The target is a cupin domain-containing protein from Longimicrobium sp.

Target sequence: MKRLSADPPAARAERPSTAVLHDEANVRVIAFHLLPGQQVPPHHSAGTVLVHVVSGTGTLRGDGAEETLGPGESAVYAPGETHSIQCGEGGPLHFLAIISPRPG

Starting antibody Fv, with heavy (HC) and light (LC) chains each numbered sequentially: VH: EVKLEESGGGLVQAGGSMKLSCVASGFTFSDYEMNWVRQSPEKGLEWVAEIDTKLLSYATHYAESVKGRFSISRDDSRSTVYLQMNNLRAEDTGIYYCTREYIYELGTLDYWGQGTSVTVSS VL: DIVLTQSPASLAVSPGQRATISCRPSESSDKYYTNEVNWFQQKPGQPPKLLIYAASKLYSGVPARFTGSGSGTDFSLNIHPMEEDDIAMYFCQQLHKDPWTFGGGTKLEIK

Predicted starting complex, target first:
């Protein structure tokens, strides 16, 4: 059993901050820390992507859909689905991306 | 064994151009944000440029002193990062290091190459 | 730009004793984030090597005699006990705001 950090990576003023928490063939877990005005721009993964919000509020965009998520809420992106995540205006967004199988 | 091997430095006249290369091995290159940092006796260590991974759309970032003159790029299939330097000035003289960002804490430069020397003569 | 002021510029320490190097950013951390200062060691003819990241986290393979601390505009690197292998230049770095900047360096010598 491996315990993962509950703390977000240190934020960066002009760009998203990320930290890989776990990396193996079947799954990669990445922590993100965004400030207002930052986003993870549109991109896709060959695998399934689960996004789980730890704190803050984010606007998640997928194929034909847009959802606003807060703490404890999750969304799943299908393989190959283009997705983006925008930090809300009210403060920092901390979320996890769980990607299966690992990208790359 | 992680390796970053810079090449392409040398002597160049002011106003000239030069392209640096950095070949990476011993890690999954496409997972890592890559940077160029230079060092001179007069200015010390100076961050020059960063290129992001595919996750952040290969975005590029430049120090103001090189913006418009330098261009960072990468080829993930060759595990190589490049720095195209144009309109070179005397103040660009220094040792140029290729560095990678620590994937467990972005922005942290956890491995540096040996550097390649660039001398810009007037 | 955020200016990092290191002090002292040069420090001589006897083996076994404690060395303390200061780094003072011109701006404090913003309300959304905490300490962003990293510490590097550079020996003559070599590239910098990461010692401490996120102000106080020890990078893998770095001896535990290196410790980082501080917050806001006052950060320090502590080396105890000092060893001859620790003779080097030491630099701090901030990565909170572009451009990322480095301190001017502190030369650590044997007393």
């Amino acid at each position: 059993m491996k315990r993962l950090s509950a703390d977000p990576p240190a934020a960066r003023a002009e760009r998203p901050s990320t930290a890989v928490l776990h990396d193996e063939a079947n799954v990669r877990v990445i922590a993100f820390h965004l400030l207002p005005g930052q986003q993870v721009p549109p991109h896709h993964s060959a695998g399934t992507v689960l996004v789980h919000v730890v704190s803050g509020t984010g606007t998640l965009r997928g194929d034909g859909a847009e959802e606003t998520l807060g703490p404890g809420e999750s969304a799943v992106y299908a393989p190959g689905e283009t997705h983006s995540i925008q930090c809300g205006e009210g403060g920092p967004l901390h979320f996890l991306a769980i990607i299966s199988p690992r990208p790359g | 064994e992680v390796k970053l091997e810079e090449s392409g430095g040398g002597l160049v006249q002011a106003g000239g151009s030069m392209k640096l290369s950095c070949v990476a091995s011993g890690f999954t290159f496409s997972d890592y944000e890559m940077n160029w940092v230079r060092q001179s006796p007069e200015k010390g260590l100076e961050w020059v440029a960063e290129i992001d991974t595919k996750l952040l759309s290969y975005a590029t970032h430049y120090a103001e002193s090189v913006k418009g003159r330098f261009s960072i790029s990468r080829d993930d299939s060759r595990s190589t990062v490049y720095l195209q330097m144009n309109n070179l000035r005397a103040e660009d003289t220094g040792i140029y290091y290729c560095t990678r960002e620590y994937i467990y804490e972005l922005g942290t430069l956890d491995y540096w190459g040996q550097g390649t020397s660039v001398t810009v003569s007037s | 730009d955020i200016v990092l002021t290191q002090s002292p510029a040069s420090l001589a320490v006897s083996p076994g004793q404690r060395a303390t190097i200061s780094c003072r950013p011109s701006e404090s951390s913003d309300k959304y984030y905490t300490n962003e200062v990293n510490w590097f060691q550079q020996k003559p003819g070599q590239p910098p090597k990461l010692l401490i990241y996120a102000a106080s986290k020890l990078y893998s393979g770095v001896p535990a005699r290196f410790t980082g601390s501080g917050s806001g505009t006052d950060f320090s690197l502590n080396i105890h006990p000092m060893e001859e292998d620790d003779i080097a230049m030491y630099f701090c770095q901030q990565l909170h705001k572009d451009p990322w900047t480095f301190g001017g360096g502190t030369k650590l010598e044997i007393k």

All structures and binding outcomes here come from computational prediction, not from measurement.

## Round 1

Would ordering HC Y104G/HC T108V/LC Y32L give a better binder than the starting baseline? No, a much worse one is predicted. Originally HC Y104 rests on target V20, LC Y32 lies against target L35, P36 and P92, and HC T108 has no lasting contact. Removing both rings may cost packing, but the variant has no reliable pose to confirm this.

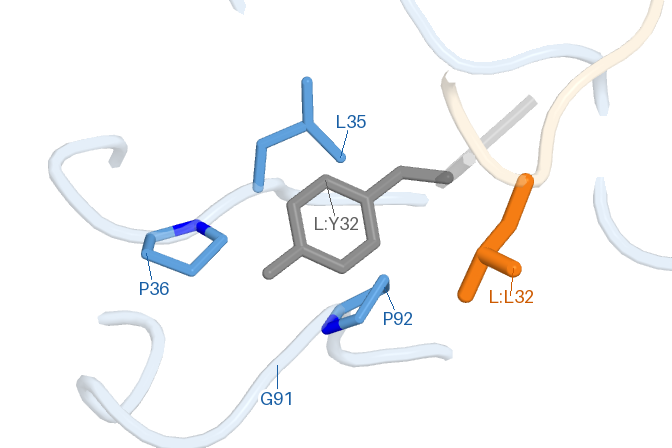
LC Y32L near target L35, P36 and P92, with the old side chain gray, the new one orange and target residues blue. Throughout, dashed lines are the polar contacts of just the one model drawn; the discussion ignores those that don't recur across predictions.

## Round 2

Does HC L55M/HC E101D/HC G107S make the binder less effective? Yes, far less in the prediction, with no dependable pose. HC L55 normally sits against target F32 and H43, while HC E101 pairs with target R12, which HC G107 grazes. A shorter acid beside a larger neighbor could disturb that salt bridge.

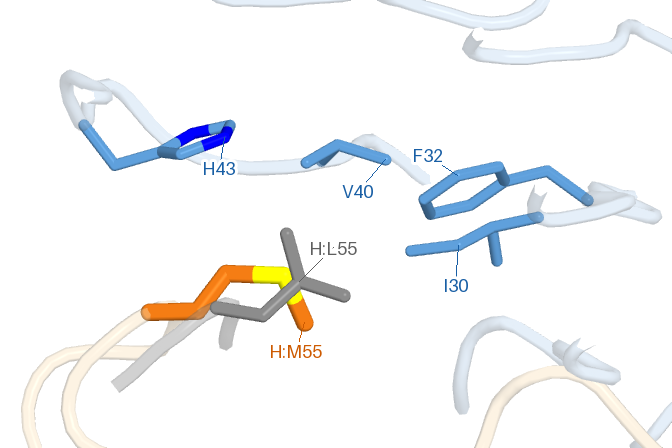
HC L55M, overlaid on the earlier pose, near target F32 and H43.

## Round 3

Which way does affinity move with HC D31L/HC L56V/LC D98Y? Sharply downward, as modelled, and the binder cannot be placed with confidence. Two lost acids are plausible causes: HC D31 pairs with target R28 and R102, and LC D98 with target R15. Valine also shortens the side chain that meets target P16.

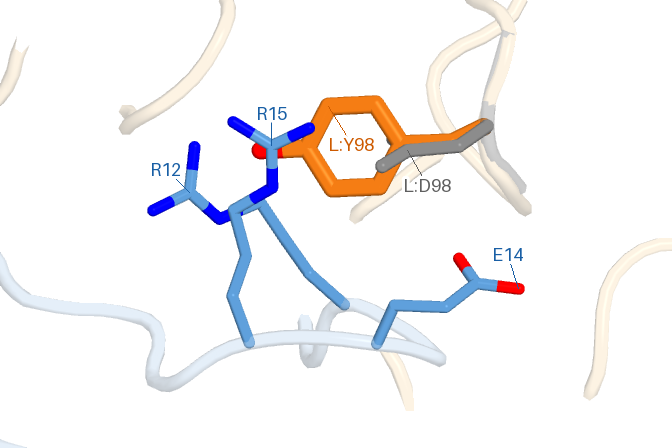
LC D98Y, overlaid on the earlier pose, near target R12, E14 and R15.

## Round 4

Does HC L106P/LC Y32G/LC Y33L weaken the binder? No, predicted binding is about the same, and the baseline stays. Proline has no amide hydrogen, and HC P106 loses the backbone hydrogen bond to target T18 while packing against R12 and S17. LC G32 gives up tyrosine's contacts, but LC L33 reaches target A13 as well as A11. New contacts from HC L55 and L56 to target I30 and V40 may help offset the losses.

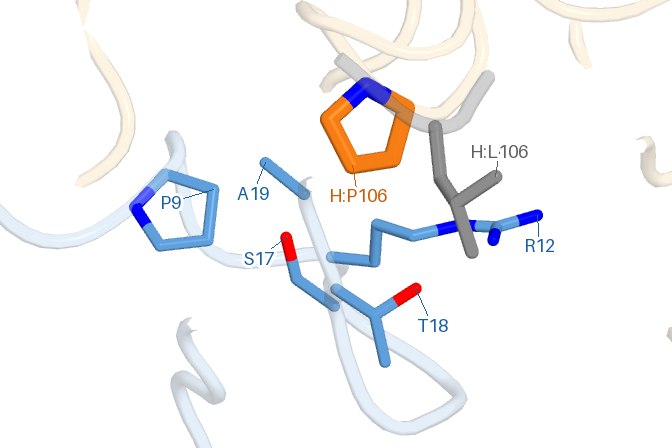
HC L106P near target R12, S17 and T18.

## Round 5

Would HC L106P/HC T108V/LC Y32L be a better binder to order? Yes, it is predicted to be better, and it becomes the baseline. HC P106 trades target R12 and T18 for P9. LC L32 keeps target P92 and adds a backbone hydrogen bond to A11, while HC V108 makes no lasting contact.

Target R12 gains a salt bridge with LC D98 and packing from LC W100. This firmer hold may outweigh two lost hydrogen bonds at target A13 and E14, though no single change can take the credit.

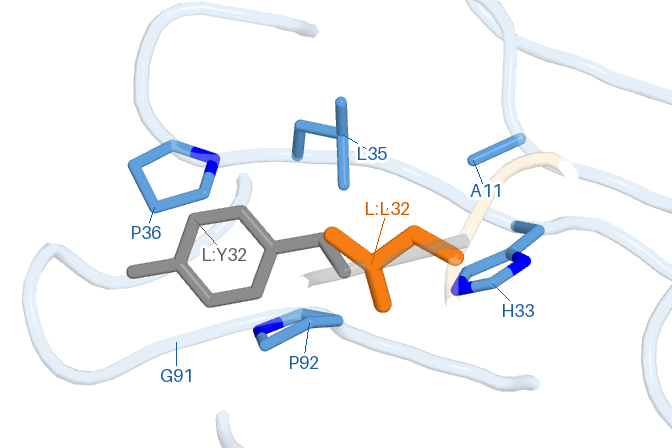
LC Y32L near target A11, L35 and P92.

## Round 6

Is the binder less effective with HC S57W/HC I103L/HC P106F? Yes, predicted binding is far poorer, and no credible pose emerges. HC S57 and P106 fit against target P41 and P9, where large rings may crowd. Leucine could also unsettle the packing and backbone hydrogen bond between HC I103 and target V20.

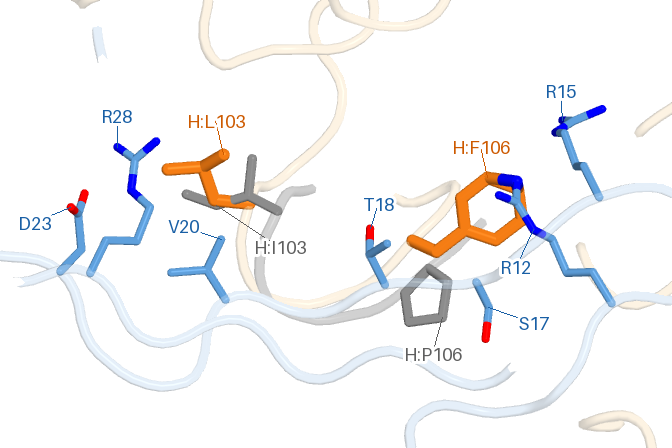
HC P106F/HC I103L near target R12, T18 and V20.

## Round 7

Where does affinity go with HC Y104G/LC S29A/LC E36Y? Steeply down, by prediction. HC G104 only brushes target A19 and V20, LC Y36 meets target A10 as glutamate did, and LC 29 stays out of contact. The LC L32 bond to target A11 and the LC D98 bridge to target R12 both vanish, suggesting a looser hold on that loop.

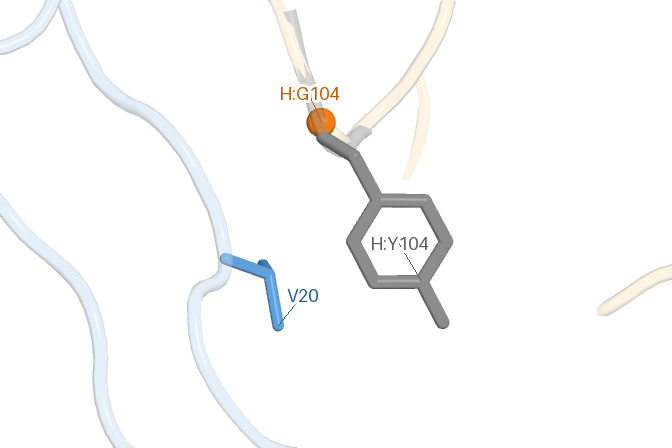
HC Y104G beside target V20.

## Round 8

Does HC P106I/LC L32Y/LC V37M make a weaker binder? Yes, a much weaker one is expected. HC I106 leaves target P9 for R12, S17 and T18, and LC 37 has no steady contact either way. LC Y32 retains target P92 but loses the A11 bond, and LC D98 again releases target R12. Those two losses may explain the drop.

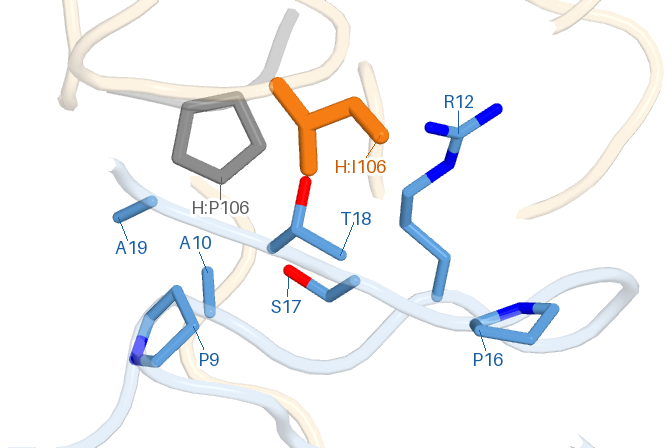
HC P106I near target P9, R12, S17 and T18.

## Round 9

Would ordering HC L55Q/LC L32R/LC E36D improve on the baseline? No, it is predicted to bind far worse. HC Q55 still meets target F32 and H43, but brings a polar amide to a largely greasy patch. LC R32 merely skims target A11 and H33, and the shorter LC D36 loses target A10. Target R12 swaps LC D98 for HC E33 as a partner, which apparently does not compensate.

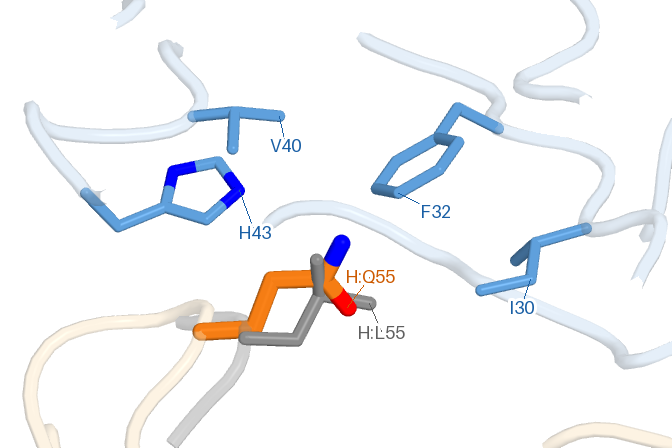
HC L55Q near target F32, V40 and H43.

## Round 10

Does HC D52E/HC L55M/HC L56G leave the binder less effective? Yes, far less as computed, with no trustworthy pose. Glycine removes the HC L56 side chain from target P16 and V40. The longer acid may misalign the HC D52 bridge to target R15, and flexible methionine may fit target F32 less snugly.

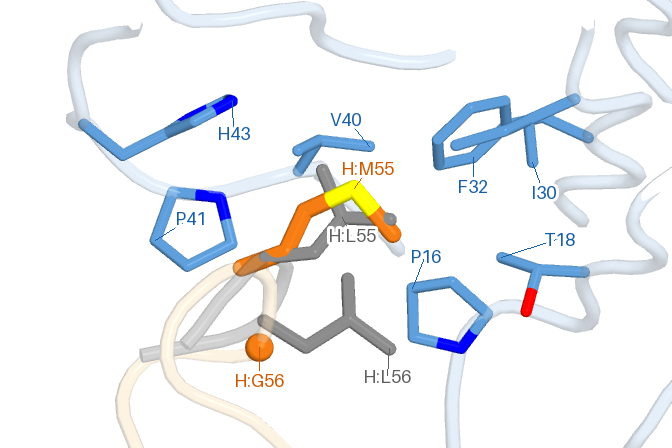
HC L55M/HC L56G near target P16, F32, V40 and H43.

## Round 11

In which direction does LC L32G/LC Y33I/LC W100S shift affinity? Far downward in the prediction, which settles on no convincing pose. In the baseline, LC Y33 spans target A11, R12, A13 and L35, LC W100 lies against target R12, and LC L32 meets target P92. Shrinking all three probably strips too much support from this region.

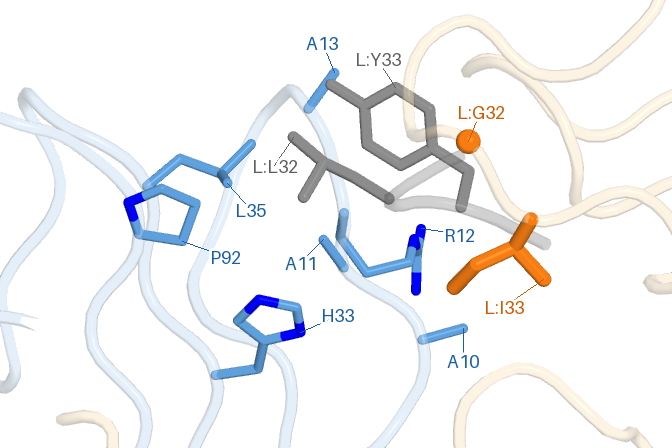
LC Y33I/LC L32G, overlaid on the earlier pose, near target A11, R12, A13 and L35.

## Round 12

Is the binder weaker with HC D31G/HC L55W/HC L56V? Yes, much weaker by prediction, and its placement is uncertain. Glycine cannot keep the HC D31 bridges to target R28 and R102. Tryptophan may be too bulky beside target F32 and H43, and valine too short to span P16 and V40.

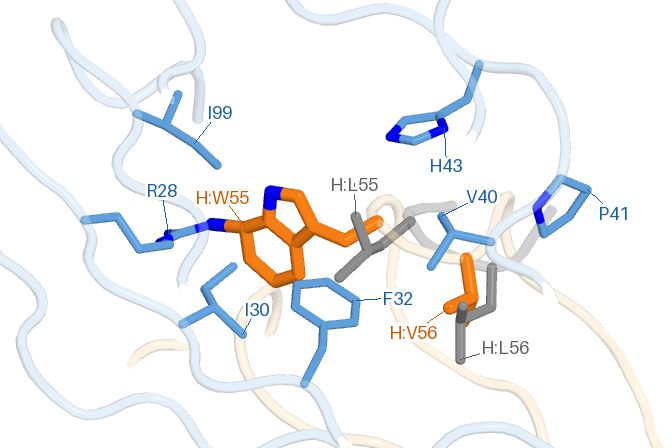
HC L55W/HC L56V near target F32, V40 and H43.

## Round 13

Would HC Y104F/LC L32E/LC Y33D be an improvement worth ordering? No, the predicted binding is worse. HC F104 keeps target V20 and adds D23, but both new LC acids lose contact. Carboxylates are costly to bury, so they likely suit the nonpolar surface of target A11, A13, L35 and P92 poorly.

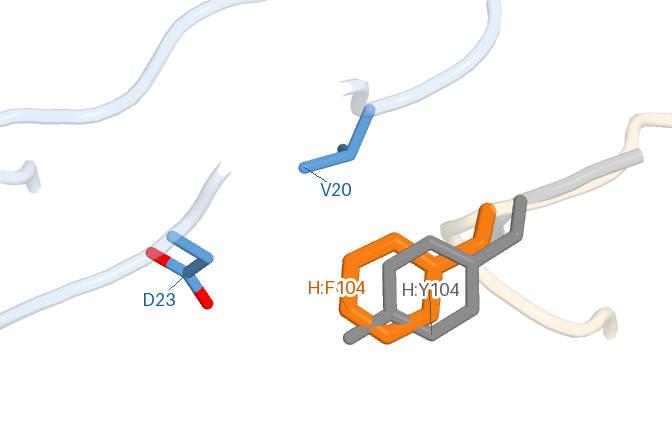
HC Y104F near target V20 and D23.

## Round 14

Does HC Y104G/LC S29A/LC P99T render the binder less effective? No, it is predicted to be far more effective, and it becomes the baseline. HC G104 only grazes target V20, and neither LC position has steady contact before or after. Elsewhere, HC E33 and D52 close against target R15, and HC L55 adds target V40. The HC D31 bridge to target R102 and LC W100 packing on target R12 are lost.

Round 7 shares two of these changes, so the contrast comes from adding LC P99T, keeping LC E36, or both. Replacing proline may let the loop settle differently, but the changed residues' own contacts do not explain the gain.

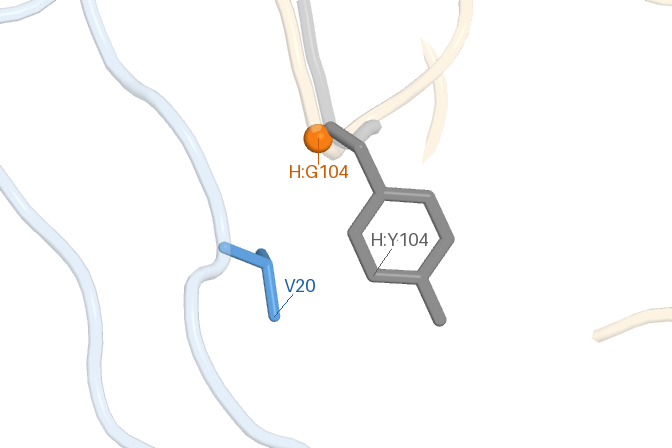
HC Y104G beside target V20.

## Round 15

How does affinity move with LC A29V/LC L32G/LC Y33L? Downward, as modelled. LC 29 remains out of contact. LC G32 keeps the backbone bond to target A11 but loses packing against A11 and L35, while LC L33 has only glancing contacts where tyrosine covered target A11, R12, A13 and L35. The backbone bond alone seems insufficient.

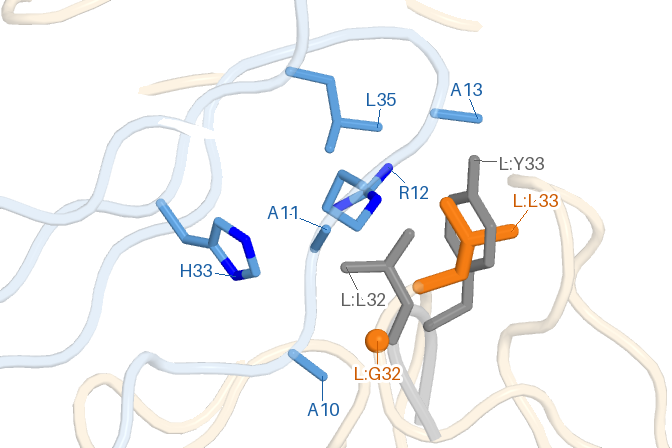
LC Y33L/LC L32G near target A11, R12, A13 and L35.

## Round 16

Does HC L56F/HC G104Y/LC Y33G weaken binding? Yes, greatly, according to the prediction. HC F56 adds target T18 and P41 to R15 and P16, and HC Y104 regains target V20. However, LC G33 loses all of tyrosine's packing, and target R15 loses its HC E50 bridge and packing from HC E33 and D52. The added aromatic contacts appear to be worth less than what goes.

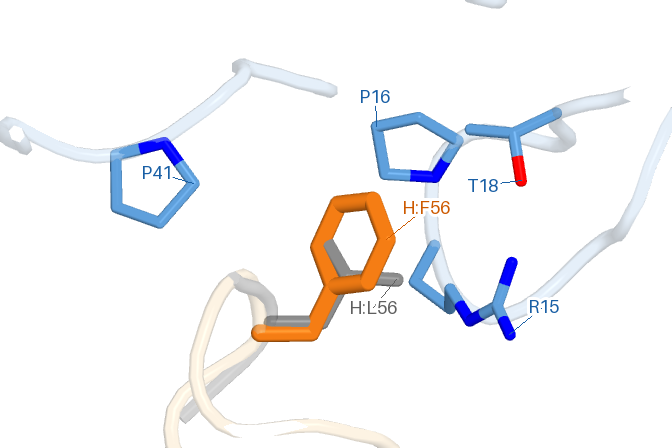
HC L56F near target R15, P16, T18 and P41.

## Round 17

Would ordering HC D52N/LC L32G/LC Y33V give a better binder? No, a worse one is expected. HC N52 still touches target R15, but a neutral hydrogen bond replaces the salt bridge. LC G32 keeps only its backbone bond to target A11, which LC V33 scarcely reaches. Both lost charge and lost packing may contribute.

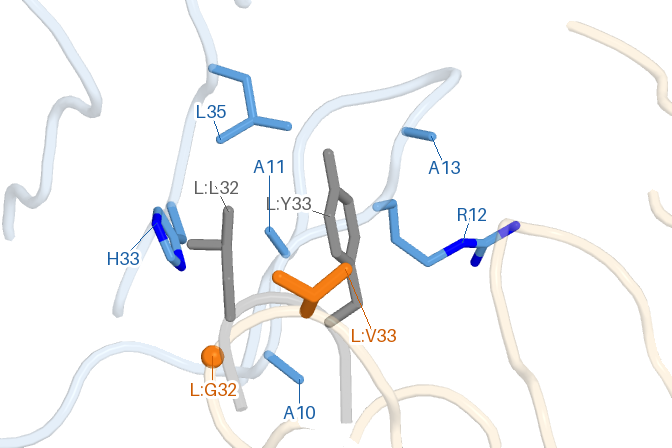
LC L32G/LC Y33V near target A11, R12, A13 and L35.

## What the predictions favor

The best design comes from round 14 and is predicted to bind far better than the start, with a confidently modelled interface. It carries HC Y104G/L106P/T108V and LC S29A/Y32L/P99T.

Final sequence: VH: EVKLEESGGGLVQAGGSMKLSCVASGFTFSDYEMNWVRQSPEKGLEWVAEIDTKLLSYATHYAESVKGRFSISRDDSRSTVYLQMNNLRAEDTGIYYCTREYIGEPGVLDYWGQGTSVTVSS VL: DIVLTQSPASLAVSPGQRATISCRPSESADKLYTNEVNWFQQKPGQPPKLLIYAASKLYSGVPARFTGSGSGTDFSLNIHPMEEDDIAMYFCQQLHKDTWTFGGGTKLEIK

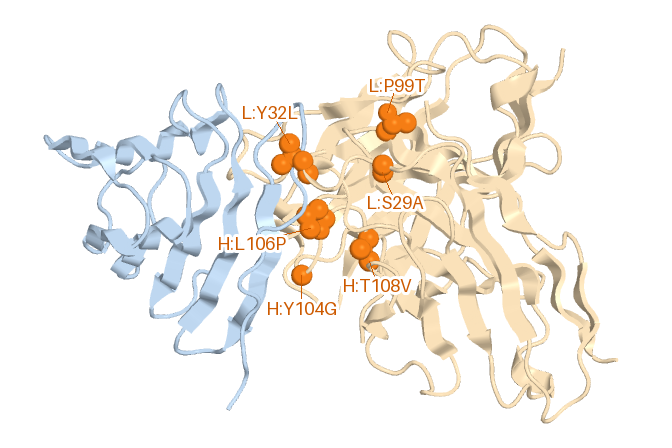
The final complex, with the target pale blue, the binder pale orange and side chains that differ from the start as orange spheres.

The predictions favor acids around the target's arginines: HC E33, E50 and D52 at R15, HC E50 and LC D98 at R12, and HC D31 at R28. They favor medium-sized hydrophobic side chains on the neighboring surface, with HC L55 against target F32, V40 and H43, and HC L56 against target R15 and P16. HC I103 holds target V20 through packing and a backbone bond, so a ring at HC 104 is dispensable in this design.

Along the target loop from P9 to A13, the favored arrangement is compact proline at HC 106, leucine at LC 32 with its backbone bond to A11, and broad tyrosine at LC 33. Although changes are only tested in groups, the predictions argue against charges at LC 32 and 33, shrinking both together once that packing is established, bulky replacements at HC 55, 56 or 106, and removing the acids that hold the target's arginines.